# Substitutions in a minibinder against a bacterial DUF7668 protein

The target is a bacterial DUF7668 domain-containing protein, possibly represented here by a single domain. Its binding site spans strands rich in hydrophobic residues, together with neighbouring helices and loops.

Target sequence: MEGVLEVSNETAAQIKGYIADYGCTLIELPPESWDTSVCIFMKSYWSVMIDLWTKEEGPSDLVLSAHVFEVENGYSIKIELVYVP

The binder has 84 residues, with three helices and an arginine-rich tail.

Starting sequence: GPPPPGAFTDEEQDAMAEQPEAMVQEAVENGKAMTARDALEKPAPKLEEPILKGVDAVIKLANEDGNTANPTARRRRRRRRRWR

Backbone model:
Amino acid sequence: MEGVLEVSNETAAQIKGYIADYGCTLIELPPESWDTSVCIFMKSYWSVMIDLWTKEEGPSDLVLSAHVFEVENGYSIKIELVYVP
Amino acid sequence: GPPPPGAFTDEEQDAMAEQPEAMVQEAVENGKAMTARDALEKPAPKLEEPILKGVDAVIKLANEDGNTANPTARRRRRRRRRWR
Repeated sequence: MEGVLEVSNETAAQIKGYIADYGCTLIELPPESWDTSVCIFMKSYWSVMIDLWTKEEGPSDLVLSAHVFEVENGYSIKIELVYVP
Repeated sequence: GPPPPGAFTDEEQDAMAEQPEAMVQEAVENGKAMTARDALEKPAPKLEEPILKGVDAVIKLANEDGNTANPTARRRRRRRRRWR
């Protein structure tokens, strides 16, 4: 995915395992998630905590933790963690 | 675009790097956290696209080995925080 920084094998395995254990099917992020998701400005990037949504229940307890950077030709996101807070 | 006022200092960032939950709690206590809705409306509308791309990448990771779903026996029932 362009604009998405490479996800290490370790982070990918964490994300896949966590979602599989949670037992859900993720769906495209609806605009309702913006009302509950959090953005925090860190000096040179944004830290974002995005509430993920599922087919089974709509909003889930799963949160994507990521960082967003301004780069030469746009923006990139680094996926850090999926977890339940 | 330019950073919004109230950004964390280097010392604050170092203290918060260990856990996302601690970072969020600190940001709320210091009035630096905002909903994504508020962030997208004014200081950082350009966040929308990269966030959506990141979420799509996570969805694709979850589907990488096909469509086999786990049993629901491990669903978590935690009280969620609400931001206002």

All structures and effects on binding are computational predictions, not measurements. Each candidate is built on and compared with the reference, the best design so far, which is initially the starting sequence. Substitutions are always in the binder.

## Candidate 1: Gln13→Asp, Arg37→Asn, Arg74→Asn

Together, these substitutions greatly reduce predicted binding. In the reference, Gln13 in helix 1 rests on target Met42, while Arg37 in helix 2 forms a salt bridge with target Asp35 and hydrogen-bonds to the backbone of Pro31 and Trp34. Arg74 in the tail is peripheral. Losing the salt bridge may contribute, but the complex cannot be modelled reliably and the cause stays unresolved.

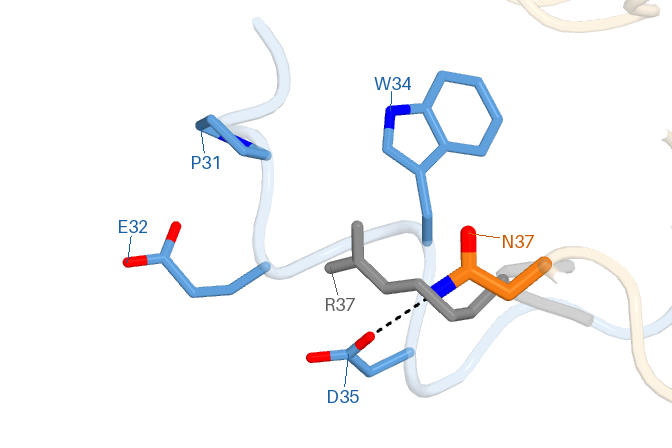
Arg37→Asn, with the old side chain in gray, the new in orange, and target Pro31, Glu32, Trp34 and Asp35 in blue. Dashes in these pictures mark polar contacts in a single prediction; only those that persist from model to model count as bonds in the text.

## Candidate 2: Met34→Val, Lys46→Pro

Predicted affinity is lower with this pair. Valine at loop position 34 keeps the backbone hydrogen bond to target Cys39 but loses methionine's packing against Cys39 and Trp46. Pro46, at the start of helix 3, meets target Tyr75 as lysine did. Valine's shorter reach is a plausible cause, although proline may also disturb the backbone, since binder Ala44 loses contact with target Trp46.

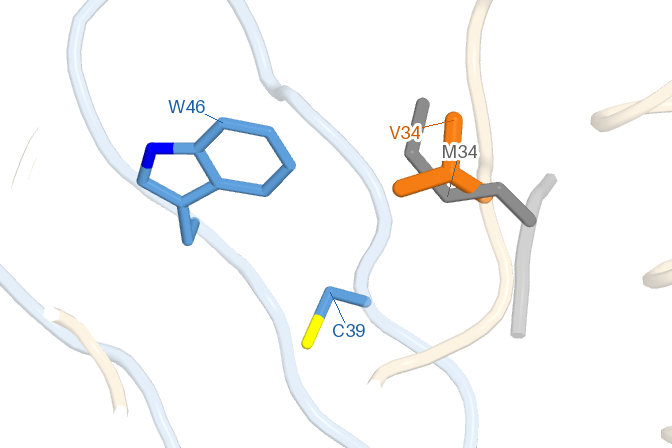
Met34→Val beside target Cys39 and Trp46.

## Candidate 3: Gly1→Arg, Met23→His, Ile51→Trp

This combination is expected to reduce affinity. Trp51 in helix 3 retains isoleucine's contacts with target Trp34, Val48 and Ile50 and adds Ser37. However, binder Leu52 and Val55 lose target Leu29 and Leu52, respectively, suggesting that the large ring displaces the helix. His23 also gives up methionine's contact with target Ser47, while position 1 has no stable partner in either form.

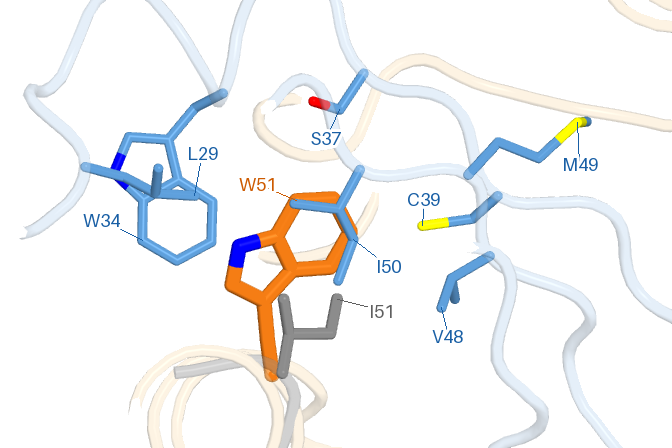
Ile51→Trp among target residues including Trp34, Ser37, Val48 and Ile50.

## Candidate 4: Ile59→Gln, Arg77→Leu

Predicted binding is essentially unchanged, and the starting design remains the reference. Gln59 in helix 3 preserves packing against target Leu26 and Ile27 and adds a hydrogen bond to the Leu26 backbone. In the tail, Leu77 settles against target Asp21 and Tyr22, whereas arginine only grazed Asp61. The added contacts bring no evident net benefit.

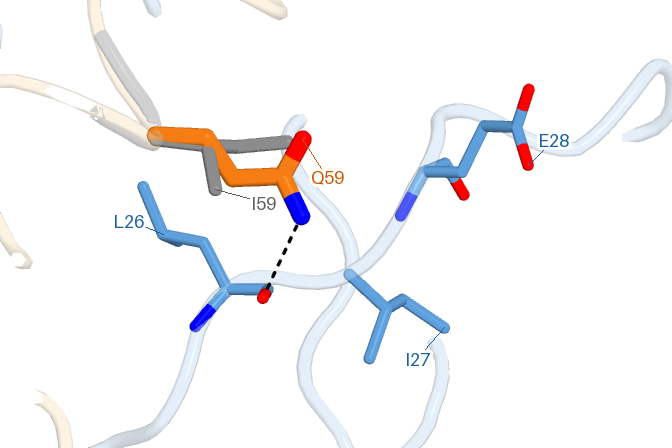
Ile59→Gln beside target Leu26, Ile27 and Glu28.

## Candidate 5: Gln13→Asn

Gln13→Asn improves predicted binding, and this candidate becomes the reference. The amide side chain, now one methylene shorter, lies against target Tyr18 instead of Met42. Binder Phe8 gains contacts with target Glu10 and Gln14, and binder Met16 with target Leu81. The benefit belongs to this substitution alone, and probably reflects a repositioning of helix 1 and the preceding loop.

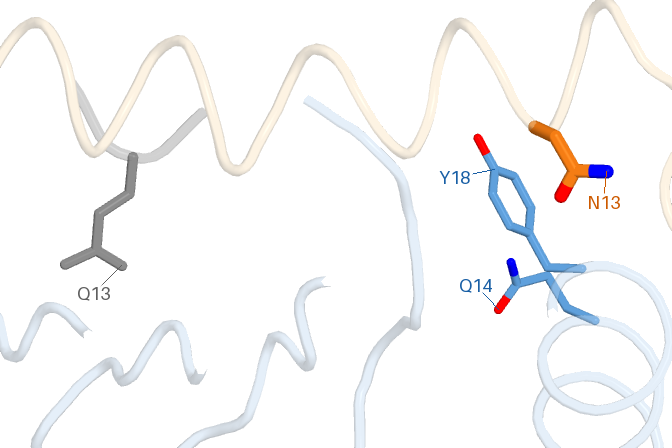
Gln13→Asn near target Gln14 and Tyr18, with the old binder superposed on the new pose.

## Candidate 6: Val24→Ile, Ala36→Ser, Ile51→Val

Predicted affinity is far lower with these three substitutions. In the reference, Val24 contacts target Met49, Ala36 sits against target Trp34 and Ser37 with backbone hydrogen bonding, and Ile51 covers target Trp34, Val48 and Ile50. Enlarging the first two could crowd the interface, and shortening the third could leave a cavity. No dependable bound model emerges to distinguish these possibilities.

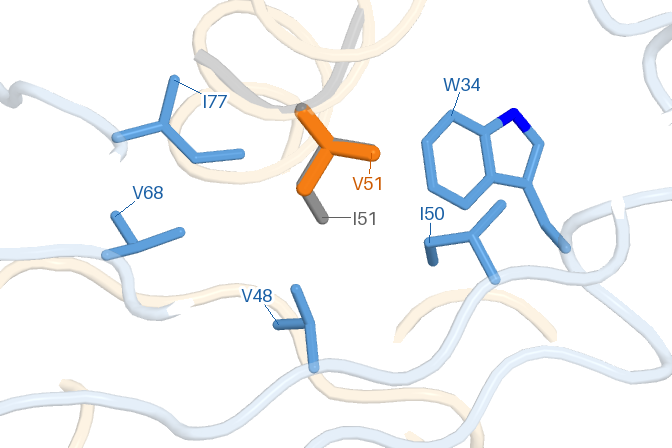
Ile51→Val with target Trp34, Val48, Ile50, Val68 and Ile77.

## Candidate 7: Pro20→Gln, Asn70→Ser

This pair is expected to enhance affinity, and both substitutions are carried forward. Pro20 in helix 1 lies against target Ser65, Leu81 and Tyr83. Glutamine keeps the latter two contacts and hydrogen-bonds to Ser65, which proline's side chain cannot do, and it may also suit the helix better. Loop position 70 only brushes target Gly23 before and after, so position 20 is the likelier contributor, though it is not tested alone.

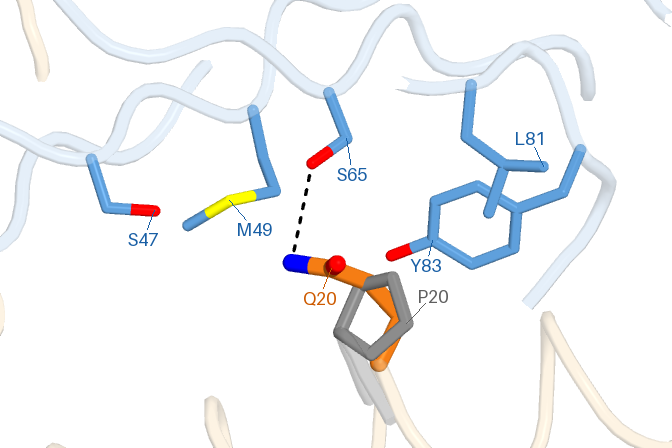
Pro20→Gln with target Ser47, Met49, Ser65, Leu81 and Tyr83.

## Candidate 8: Ile59→Arg

Ile59→Arg leaves predicted binding about the same and is not adopted. Arginine maintains the packing against target Leu26 and Ile27, extends to Glu28 and hydrogen-bonds to the Ile27 backbone. Its aliphatic stem appears to stand in for isoleucine, while the cost of ordering and desolvating a long, charged side chain may offset the new bond.

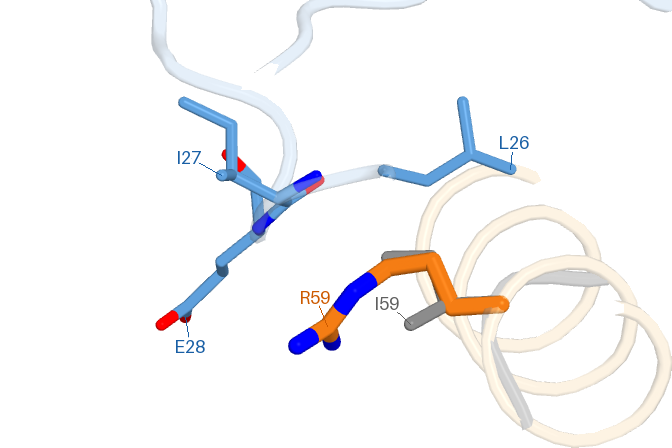
Ile59→Arg beside target Leu26, Ile27 and Glu28.

## Candidate 9: Ala33→Leu, Pro43→Lys, Arg77→Gln

Predicted affinity is higher, and all three substitutions enter the reference. Loop residue Ala33 scarcely reaches the target strand, whereas leucine packs against its Val38 and Ile40. Lys43 in helix 2 keeps proline's contact with target Trp46, and Gln77 remains marginal. Nearby, binder Met34 and Ala39 gain contacts with target Cys39 and Trp46, respectively. Better hydrophobic coverage by Leu33 is a reasonable explanation, but removing a helical proline may help too.

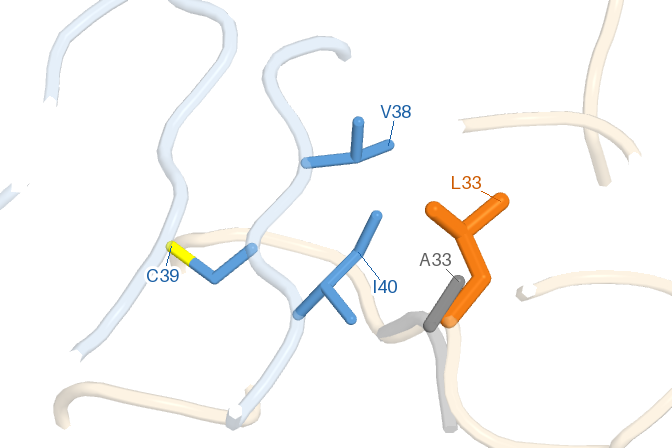
Ala33→Leu beside target Val38, Cys39 and Ile40.

## Candidate 10: Lys53→Ala, Ile59→Arg

These helix 3 substitutions have little effect on predicted affinity, so the reference stands. Position 53 only skims target Val4 as either lysine or alanine. Arg59 again adds contact with target Glu28 and a hydrogen bond to the Ile27 backbone. A salt bridge also appears between binder Arg81 and target Asp51, without an overall advantage.

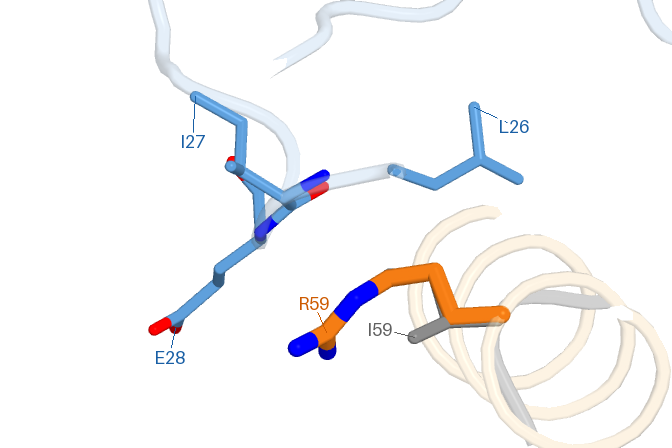
Ile59→Arg with target Leu26, Ile27 and Glu28.

## Candidate 11: Gln20→Glu, Lys32→Leu

With this pair, predicted binding is effectively unchanged, and neither substitution is kept. Glu20 reproduces glutamine's hydrogen bond to target Ser65 and its packing against Leu81 and Tyr83, suggesting that reach and hydrogen bonding matter more here than charge. In the loop, Leu32 makes only glancing contact with target Ile40, where lysine had packed.

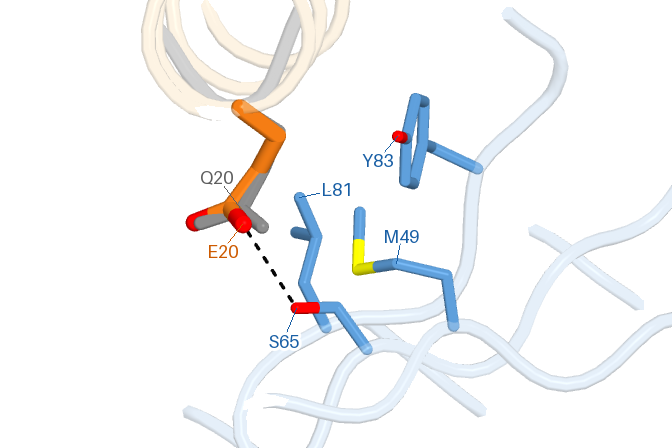
Gln20→Glu with target Met49, Ser65, Leu81 and Tyr83.

## Candidate 12: Lys32→Leu, Lys46→Gly, Glu48→Ala

Predicted affinity stays near that of the reference, which is retained. Leu32 and Gly46 largely give up the lysines' contacts with target Ile40 and Tyr75, while Ala48 still meets target Trp34. Binder Leu47 and Pro50 gain contacts with target Tyr75 and Ile77, respectively, which may compensate. None of the three charged side chains appears essential.

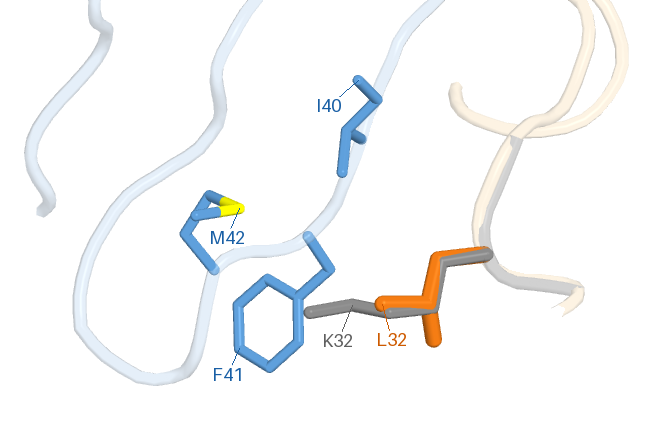
Lys32→Leu near target Ile40, Phe41 and Met42.

## Candidate 13: Gly6→Pro, Pro50→Gln

Predicted binding is reduced by this pair. Pro50 in helix 3 rests on target Val68 and Tyr75. Glutamine keeps Tyr75 and hydrogen-bonds to the backbone of target Gly3, but loses Val68, and binder Ile51 loses target Val48. The polar bond seems a poor exchange for hydrophobic packing. Loop position 6 loses only a faint contact with target Ala13, though an effect of proline there cannot be excluded.

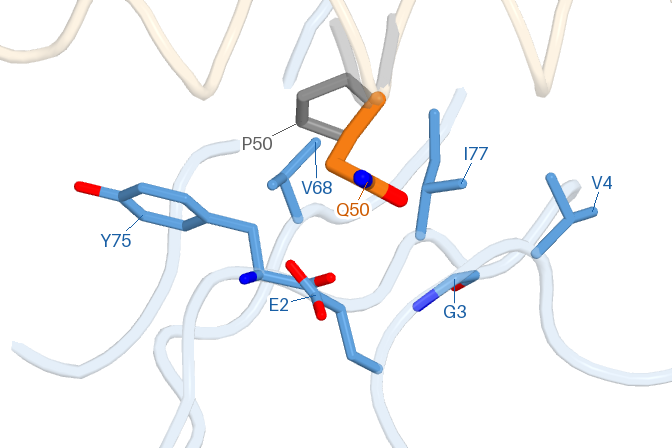
Pro50→Gln among target residues including Gly3, Val68 and Tyr75.

## Candidate 14: Leu40→Met, Ala73→Met, Arg80→Val

No appreciable change in affinity is predicted, and the set is not carried forward. Met40 in helix 2 lies on target Trp34 as leucine did, consistent with an exchange of similarly sized hydrophobic groups. In the tail, position 73 stays at the fringe of the interface and position 80 has no persistent contact.

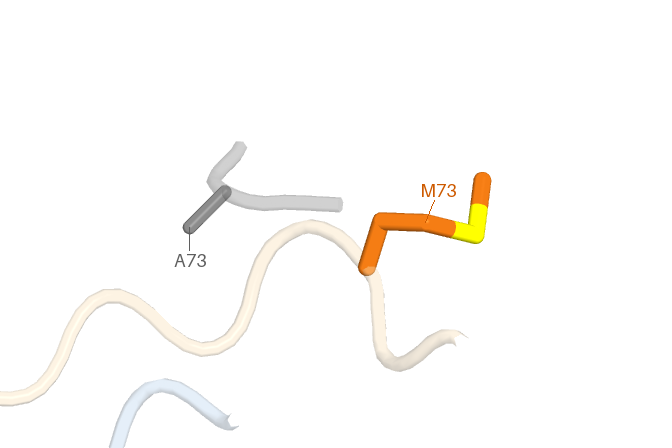
Ala73→Met, with the old binder superposed on the new pose and no target residue close enough to draw.

## Candidate 15: Ala39→Phe, Arg74→Asn

The two substitutions are expected to reduce affinity. Phe39 in helix 2 contacts target Cys39 and Trp46, as alanine did, but binder Met34 loses both of those partners and binder Lys43 loses Trp46. The aromatic ring probably crowds out its neighbours. Position 74 remains peripheral near target Asp21, although the loss of its positive charge could also matter.

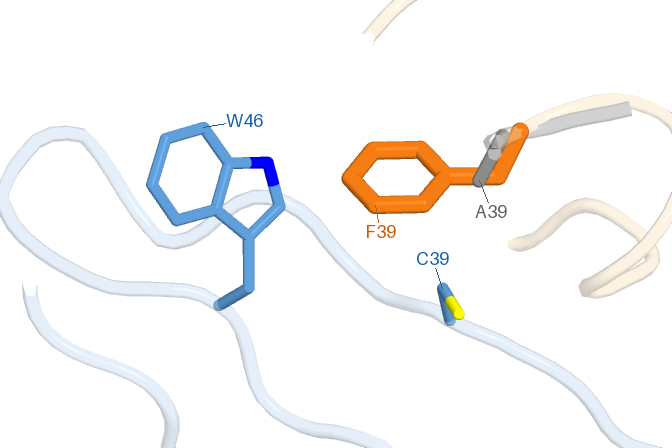
Ala39→Phe beside target Cys39 and Trp46.

## Candidate 16: Arg37→Lys, Arg79→Gln

This pair leaves predicted binding roughly unchanged, and the reference holds. Lys37 preserves the salt bridge to target Asp35 and the backbone hydrogen bond with Trp34, but not arginine's hydrogen bond to the Pro31 backbone. That bond therefore seems dispensable when the charge is retained. Position 79 hardly engages target Pro85 in either form.

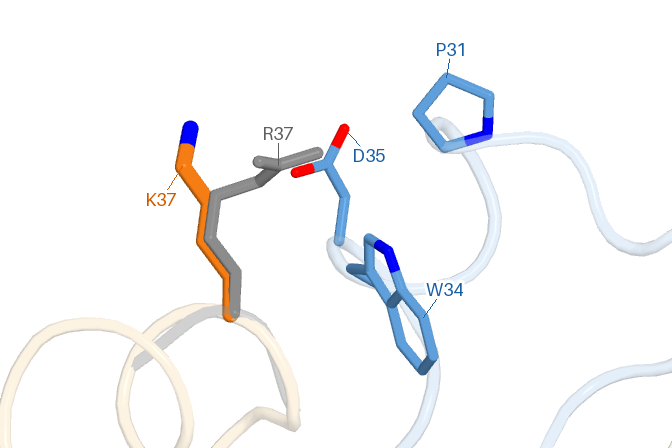
Arg37→Lys with target Pro31, Trp34 and Asp35.

## Candidate 17: Ile59→Arg

Introduced alone into the current reference, Ile59→Arg gives similar predicted affinity and is not retained. Packing against target Leu26 and Ile27 persists, again supplemented by Glu28 and the hydrogen bond to the Ile27 backbone. This supports the view that position 59 tolerates long polar side chains without profiting from them.

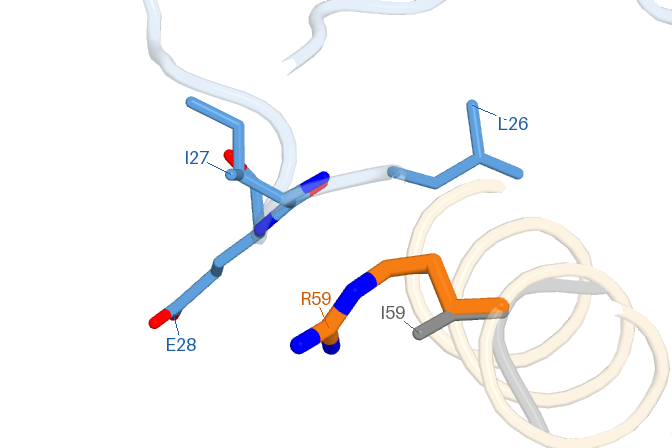
Ile59→Arg near target Leu26, Ile27 and Glu28.

## Candidate 18: Phe8→Ile, Leu47→Ile

Predicted binding is largely unaffected, and neither substitution is adopted. Ile8 keeps phenylalanine's contact with target Gln14 but loses Glu10. Ile47 in helix 3 retains target Trp46 and Val68 and adds Tyr75. Either both positions accept another hydrophobic shape, or opposing effects cancel.

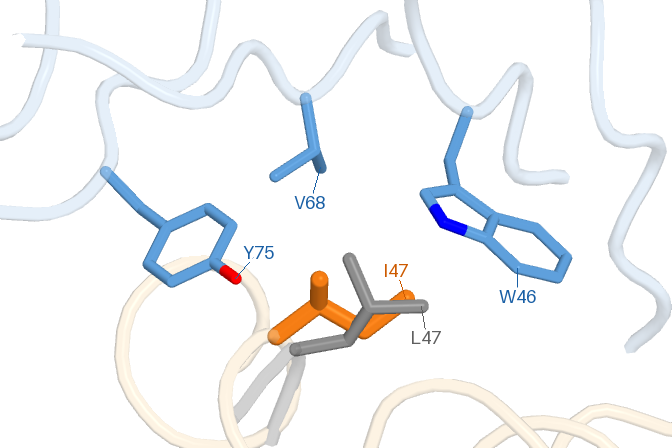
Leu47→Ile with target Trp46, Val68 and Tyr75.

## The final design and what the target favors

The best design is candidate 9, which carries Gln13→Asn, Pro20→Gln, Ala33→Leu, Pro43→Lys, Asn70→Ser and Arg77→Gln. Its predicted binding is greatly improved over the start, and its interface is modelled with confidence.

Final sequence: GPPPPGAFTDEENDAMAEQQEAMVQEAVENGKLMTARDALEKKAPKLEEPILKGVDAVIKLANEDGNTASPTARRRQRRRRRWR

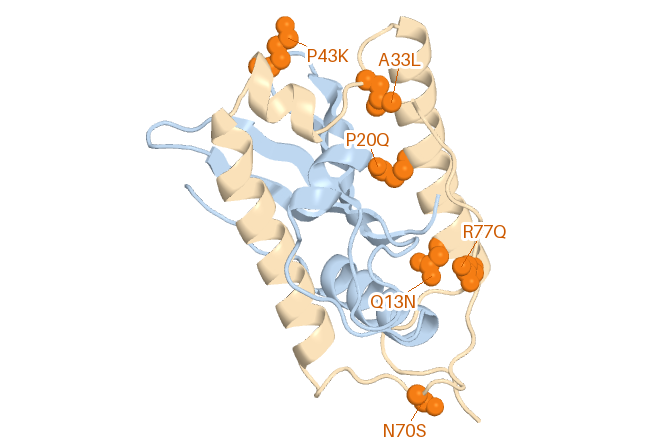
The final complex, with the target in pale blue, the binder in pale orange, and side chains that differ from the start as orange spheres.

The predictions favor a closely fitted hydrophobic face on helix 3. Binder Leu47, Pro50, Ile51, Leu52, Val55 and Val58 cover a target surface that includes Leu29, Trp34, Trp46, Val48, Val68 and Ile79. In the loop before helix 2, they favor long nonpolar side chains, with Leu33 against target Val38 and Ile40, and Met34 against target Cys39 and Trp46. Helix 2 appears best served by small residues at 36 and 39, a hydrophobic residue at 40, and arginine or lysine at 37 opposite target Asp35. Backbone hydrogen bonds from binder positions 34, 36 and 37 align this segment.

On helix 1, the models favor asparagine at 13, which in the final complex rests on target Tyr18 and hydrogen-bonds to Gln14, and glutamine or glutamate at 20 to reach target Ser65.

The predictions argue against bulky aromatics at binder positions 39 and 51, shorter side chains at 34 and 51, glutamine at 50 and loss of the charge at 37, although each warning comes from combined substitutions. Extra hydrogen bonds at 59 and new contacts from the tail bring no clear predicted gain.